# Binding a strand edge on a nematode superoxide dismutase

A binder at the edge of a β-sheet has to satisfy exposed backbone groups while accommodating the side chains around them. On this Cu-Zn superoxide dismutase from Rhabditida, those side chains posed a mixed problem, with aromatic and aliphatic groups lying among positive charges. Every structure and binding effect described here is a computed prediction, not a measurement.

Target sequence: MIFFGTVALLLISSFDAVESQRAVAVLRGNGGLNGTVWFLPSQQGGRITVKADIRGLRPNARHGFHIHQLGDLTNGCTSAGPHYNPAGNTHGGPSDTVRHVGDLGNIQANSLGVARFWLRDNLVMTGGMQSIIGRAVVLHANVDDLGRGTGAQREESLRTGNAGARIACGVIGIAS

Starting minibinder: MKFKTFEELRFAFNEQAEEVFEKKGFSEEVIILLVEKFFDLMDENDIPKNGILYIDEDGFKISELL

The binder's first strand paired with the target's backbone at Arg116 and Trp118. Its second helix lay over target Trp118, Leu119 and Arg120 and formed salt bridges with Lys51, Arg47 and Arg120. Each trial below started from the running best and was compared with it.

## The pairing strand and the helix beside it

Trial 1 combined E29D, in the binder's second helix, with G51A, in its first strand. Glu29 had no steady target contact, and Gly51 only grazed target Trp118, Leu119 and Arg120. Given both substitutions, the model expected greatly improved binding, and both were carried forward.

Neither position changed its contacts, but binder Leu65 now packed against target Pro94 and Leu119, binder Leu66 formed a backbone hydrogen bond with target Asn106, and binder Leu53 lost its packing on Trp118. Alanine restricts the backbone more than glycine and may have steadied the strand, though neither substitution was tested alone.

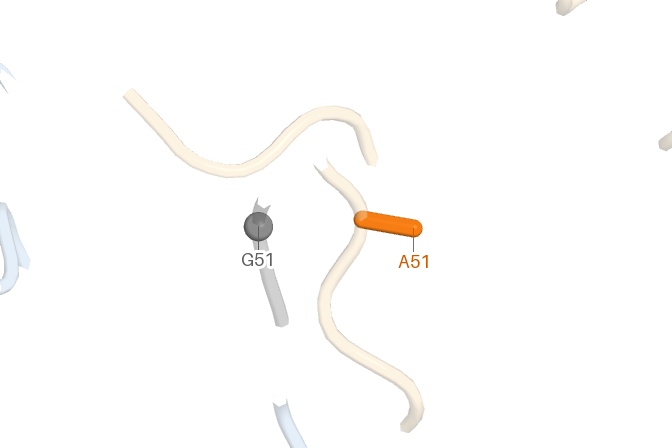
G51A, with no target residue near enough to draw; close-ups show old side chains in gray, new ones in orange and target residues in blue. Throughout, dashed lines are the polar contacts of just the one model drawn; the discussion ignores those that don't recur across predictions.

Trial 2 paired F39W with D56Q. Helical Phe39 lay against target Leu119 and Arg120, with a backbone hydrogen bond to the latter, while loop residue Asp56 brushed target Asn110. The variant, set against the running best, was predicted to be a much weaker binder. It could not be placed confidently on the target. The larger indole may not have fitted the phenyl ring's space, but D56Q could also have contributed.

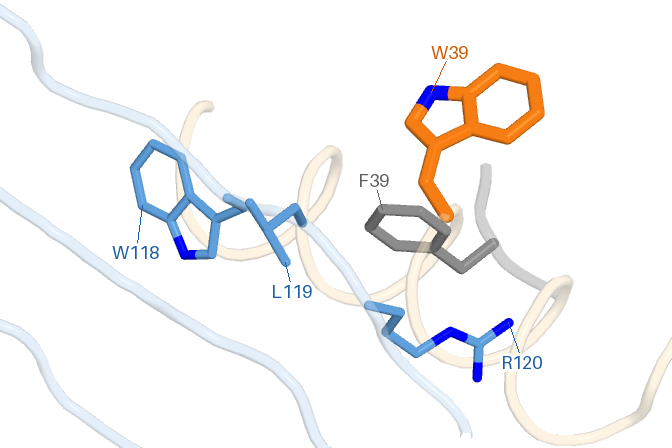
F39W, overlaid on the earlier pose, with target Trp118, Leu119 and Arg120.

Trial 3 made L53V in the first strand, where Leu53 hydrogen-bonded to target Trp118, backbone to backbone. Adding it was predicted to make binding little different, and leucine stayed. Valine preserved that bond, and binder Asp40 gained a salt bridge to target Arg120. As a branched hydrophobic residue well suited to strands, valine probably filled much the same role.

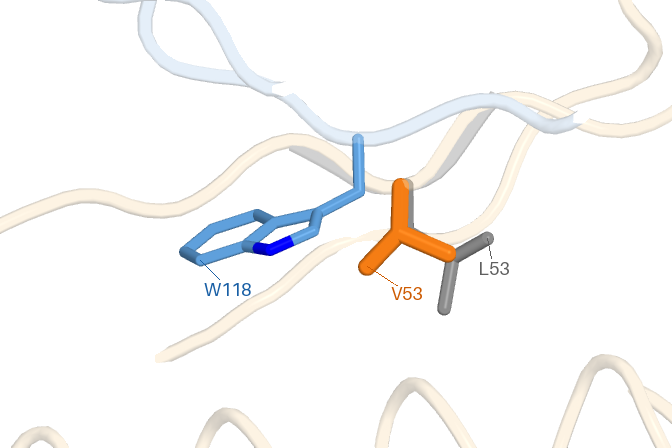
L53V beside target Trp118.

Trial 4 combined I52L and D56N. Strand residue Ile52 packed against target Phe117 and Leu119, and Asp56 lay lightly against Asn110. When the pair was introduced, predicted binding was greatly weakened.

Leu52 kept the same partners, Asn56 had none, and binder Leu53 regained its packing on Trp118. However, binder Leu65 lost target Leu119 and Leu66 lost its hydrogen bonds to Asn106. Moving the side-chain branch at 52 may have unsettled the binder's tail, although removing the charge at 56 may have mattered too.

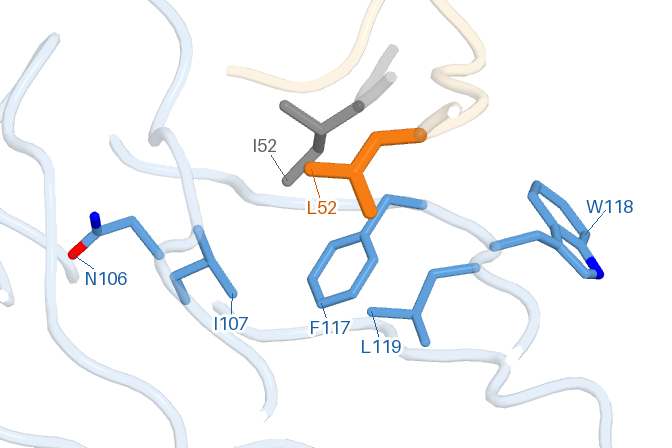
I52L among target Asn106, Ile107, Phe117, Trp118 and Leu119.

Trial 5 introduced L53A and I55E. Leu53 paired with the backbone of target Trp118, while Ile55 paired with that of Arg116 and packed against both residues. Swapped into the running best, they severely impaired predicted binding. No reliable pose emerged. Both removed hydrophobic bulk, and alanine and glutamate favor strands less than the residues they replaced, so the pairing edge may have been destabilized.

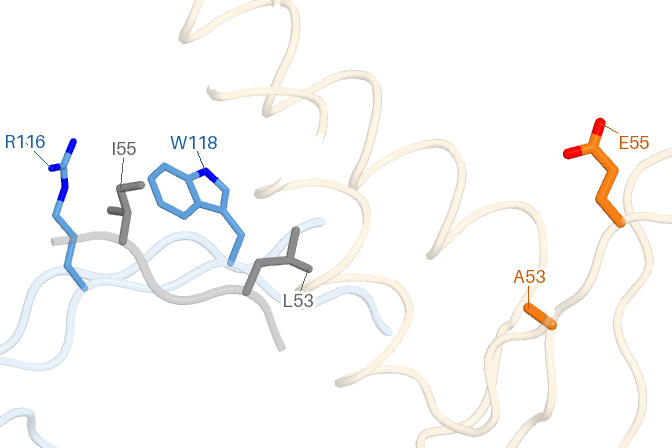
L53A and I55E, overlaid on the earlier pose, with target Arg116 and Trp118.

Trial 6 joined E28D to I52A. Helical Glu28 formed a salt bridge with target Lys51, and Ile52 covered Phe117 and Leu119. Applied to the running best, the pair strongly disfavored binding in the model. Asp28 retained the salt bridge, whereas Ala52 lost both packing partners and only skimmed Trp118. The uncovered hydrophobic patch was the likelier cause, though the two effects were not separated.

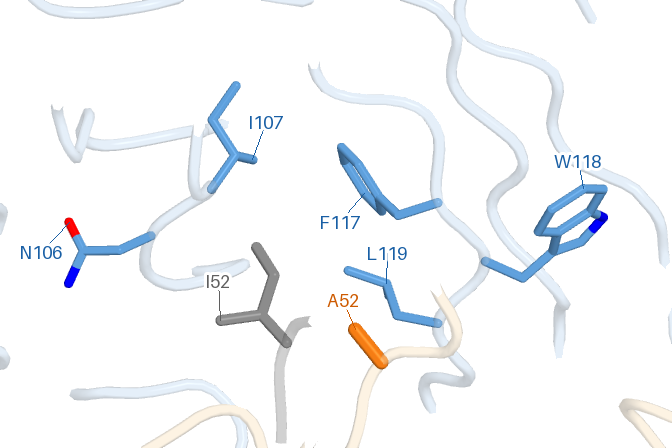
I52A with target Asn106, Ile107, Phe117, Trp118 and Leu119.

## The second strand and the edges of the site

Trial 7 made F60L in the binder's second strand, where Phe60 had no lasting contact with the target. Given this substitution, the model expected greatly diminished binding. Leu60 made no contact either, so the interface offered no explanation. The ring may have supported the binder's own fold.

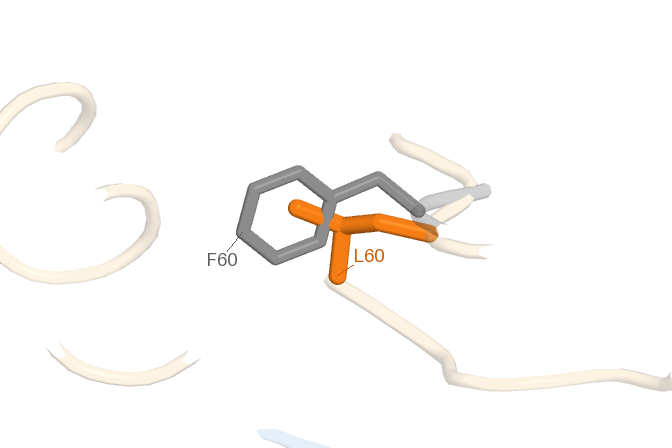
F60L, with no target residue close enough to show.

Trial 8 combined E28F and D43E in the second helix. Glu28 paired with target Lys51, and Asp43 with target Arg47 and Arg120. This variant was computed to be a far weaker binder than the running best, and its placement was uncertain. Phenylalanine could not form the lysine salt bridge, while glutamate kept the charge at 43 but lengthened its reach. Either change could have disrupted the helix's anchoring.

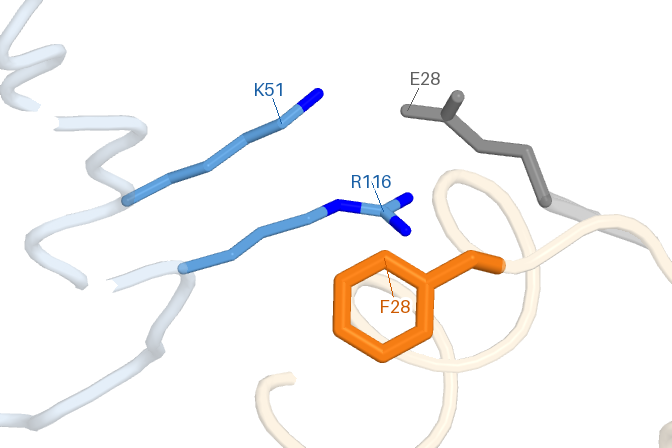
E28F, overlaid on the earlier pose, near target Lys51 and Arg116.

## Around the target's Phe117 and Trp118

Trial 9 introduced I31T and Y54D. Helical Ile31 rested on target Trp118. Strand residue Tyr54 packed against target Gln108 and Phe117 and hydrogen-bonded to the Gln108 backbone. Adding the pair was expected to make binding much weaker. The model found no dependable arrangement for the complex. Both replacements were smaller and more polar, plausibly leaving the two target rings poorly covered.

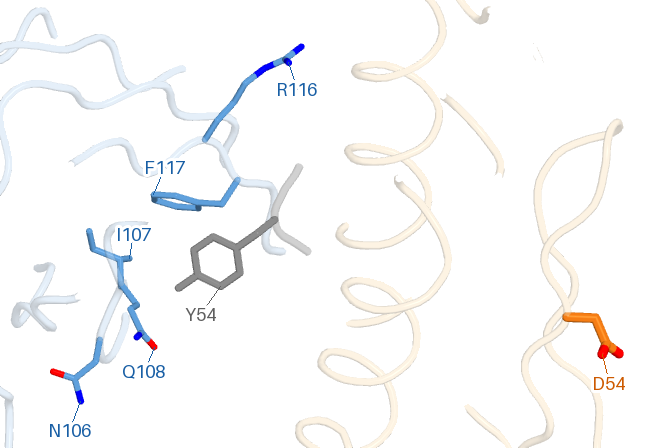
Y54D, overlaid on the earlier pose, with target Asn106, Ile107, Gln108, Arg116 and Phe117.

Trial 10 paired D40E with I55E. Helical Asp40 had no steady partner, while Ile55 provided backbone pairing with target Arg116 and packing against Arg116 and Trp118. When these were introduced, modelled binding was greatly weakened.

Glu40 grazed Arg120, and Glu55 kept the backbone bond and formed a salt bridge with Arg116, but lost the packing. The pose shifted: binder Glu57 gained a hydrogen bond to target Ser111, while Tyr54 lost Gln108 and Leu66 lost its backbone pairing with Asn106. An exposed salt bridge, which competes with water, was probably a poor exchange for hydrophobic packing, though D40E was not ruled out.

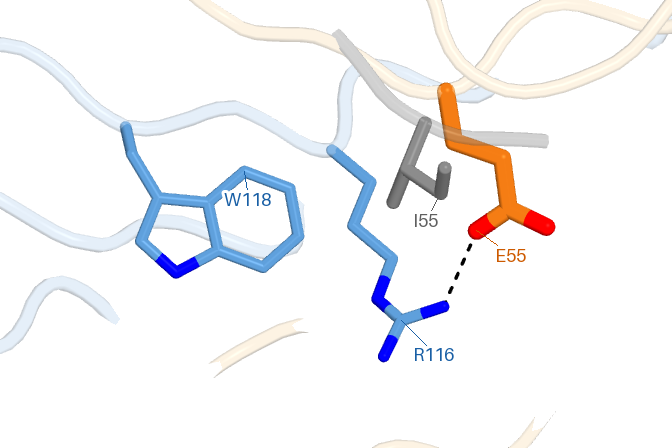
I55E beside target Arg116 and Trp118.

Trial 11 combined K49N and L53M. Loop residue Lys49 had no stable target contact, and Leu53 made its backbone bond to Trp118. Swapped in together, they sharply impaired predicted binding.

Met53 kept that bond, and Asn49 hydrogen-bonded with target Ser95 and the Arg120 backbone. Binder Glu36 and Asp40 gained salt bridges to Arg120, and Glu36 also bonded to target Thr49. Yet Tyr54 again lost Gln108, and Leu66 its backbone pairing with Asn106. The new polar contacts apparently did not make up for those lost along the strand and tail.

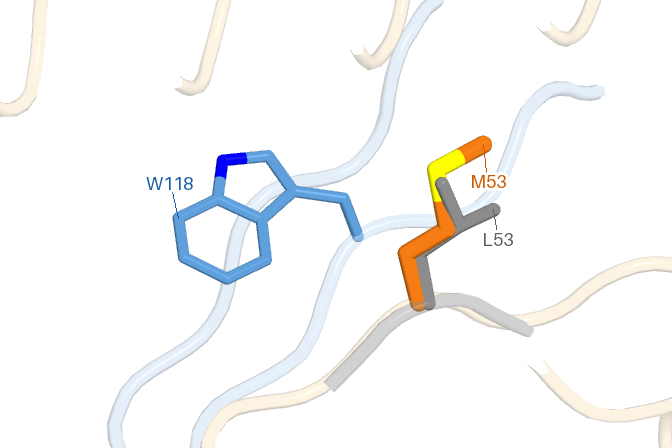
L53M beside target Trp118, with the old binder overlaid on the new pose.

## The helices and the tail

Trial 12 made F39L alone. Phe39 packed against target Leu119 and Arg120 and hydrogen-bonded to Arg120 through its backbone. Applied to the running best, the substitution heavily disfavored predicted binding, and no pose could be assigned with confidence. Hydrophobicity alone seemed insufficient here. A flat phenyl ring can lie along an arginine side chain in a way that leucine cannot.

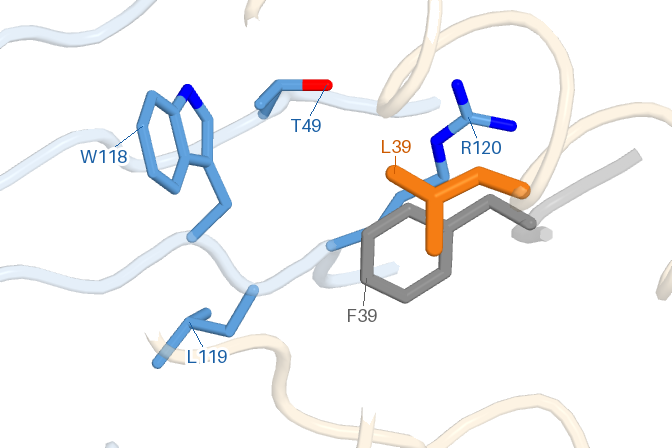
F39L with target Thr49, Trp118, Leu119 and Arg120.

Trial 13 made E18S in the first helix, where Glu18 had no persistent target contact. Given E18S, the model expected improved binding, and the substitution was carried forward. Ser18 also lacked a target partner, so the contacts did not explain the gain. Removing one negative charge from an acidic binder may have eased repulsion within it.

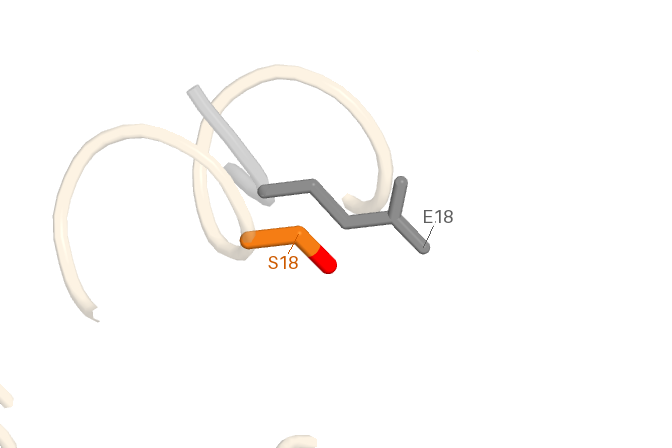
E18S, with no target residue within drawing range.

Trial 14 tested L53M by itself, replacing the leucine whose backbone paired with target Trp118. The variant, set against the new running best, was a weaker binder in the prediction. Met53 preserved the pairing, and binder Phe39 showed a backbone hydrogen bond to Arg120. No lost contact accounted for the decline, but flexible, unbranched methionine may have supported the strand less well than leucine or valine.

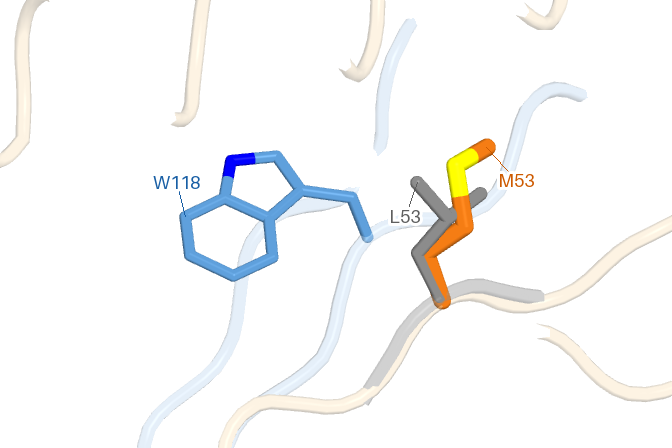
L53M next to target Trp118.

Trial 15 combined F39K and L65F. Phe39 now lay against target Trp118, Leu119 and Arg120, and tail residue Leu65 against Pro94 and Leu119. Adding both was predicted to make binding far weaker. The complex had no trustworthy pose. Lysine removed the ring and put a positive charge near Arg120, while phenylalanine may have crowded the tail's site; their shares remained unknown.

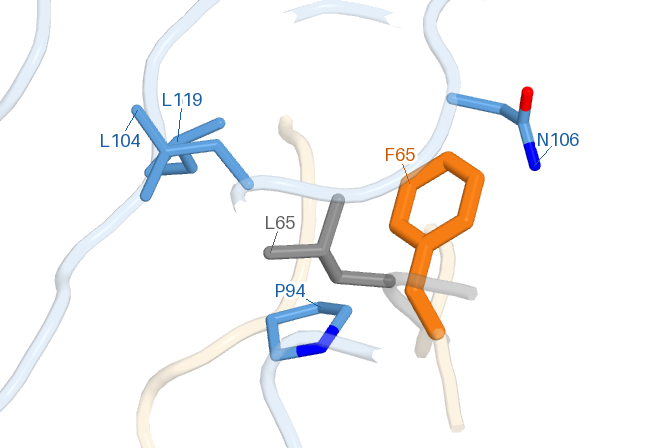
L65F, overlaid on the earlier pose, with target Pro94, Leu104, Asn106 and Leu119.

## The middle of the pairing strand

Trial 16 introduced Y54D and I55Y. Tyr54 engaged target Gln108 and Phe117, and Ile55 engaged Arg116 and Trp118. When the pair entered the running best, computed binding was greatly weakened, with no well-defined placement. Aspartate could not reproduce tyrosine's broad packing surface, and a ring at 55 may have been too bulky. Moving the tyrosine one position along would also have put it on the opposite face of the strand.

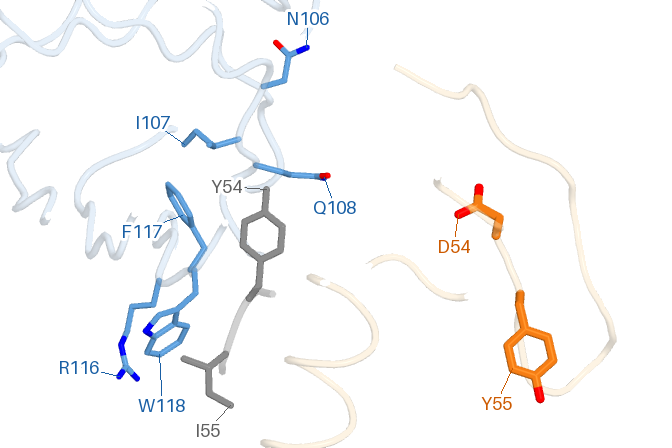
Y54D and I55Y, overlaid on the earlier pose, with target Asn106, Ile107, Gln108, Arg116, Phe117 and Trp118.

Trial 17 isolated L53A, at the residue whose backbone bonded to target Trp118. Swapped into the running best, it severely impaired predicted binding. The binder adopted a different pose, in which Ala53 had no steady target contact. Together with the valine and methionine results, this suggested that a branched hydrophobic side chain held the backbone in position for pairing.

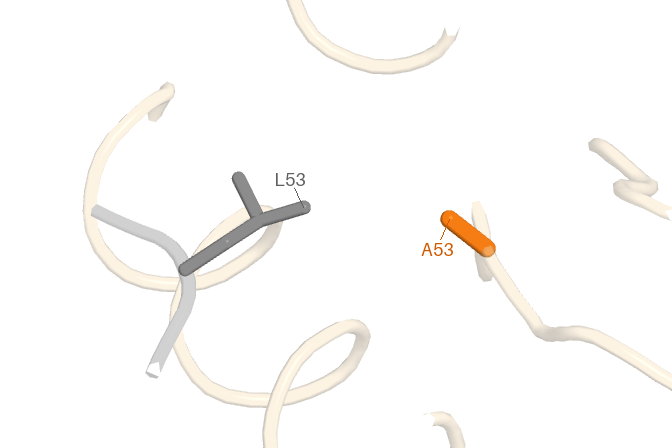
L53A, with the old binder overlaid on the new pose and no target residue near enough to draw.

## The whole interface

The best design overall came from trial 13 and carried E18S, E29D and G51A. Its interface was modelled with confidence, and it was predicted to bind far better than the starting design.

Final sequence: MKFKTFEELRFAFNEQASEVFEKKGFSEDVIILLVEKFFDLMDENDIPKNAILYIDEDGFKISELL

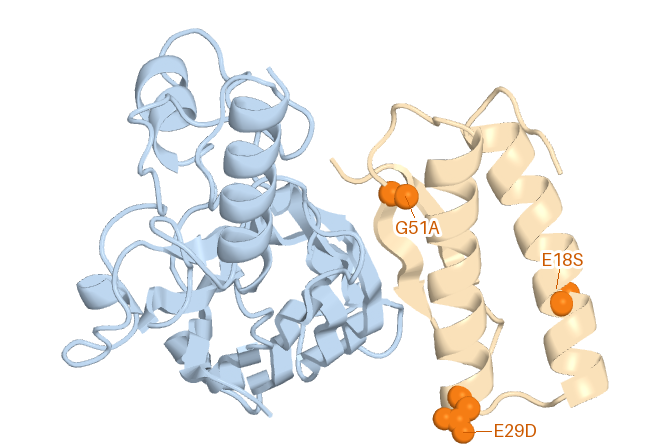
The final complex, with the target in pale blue, the binder in pale orange and side chains that differ from the start as orange spheres.

The predictions favored a binder strand paired with the target's Arg116 and Trp118 backbone and lined with hydrophobic side chains. Binder position 53 preferred leucine or valine, with methionine poorer and alanine much poorer. The best design also kept Ile52 against target Phe117 and Leu119, Tyr54 against Gln108 and Phe117, and Ile55 against Arg116 and Trp118, although those positions were changed only in combination.

On the second helix, the predictions favored phenylalanine at 39, over target Trp118, Leu119 and Arg120. Binder Ile31 and Val35 added nonpolar cover for Trp118, while acidic Glu28 met target Lys51 and Asp43 met Arg47 and Arg120. Binder Asn50 bonded to target Pro94 and Ser95, and the tail was held by Leu65 packing on Pro94 and Leu119 and by the Leu66 backbone bonding to Asn106.

The predictions argued against shrinking or charging the strand's hydrophobic residues, replacing Phe39, or trading the Gln108 and Asn106 contacts for extra salt bridges. They also favored keeping Phe60, which mattered despite having no steady contact with the target.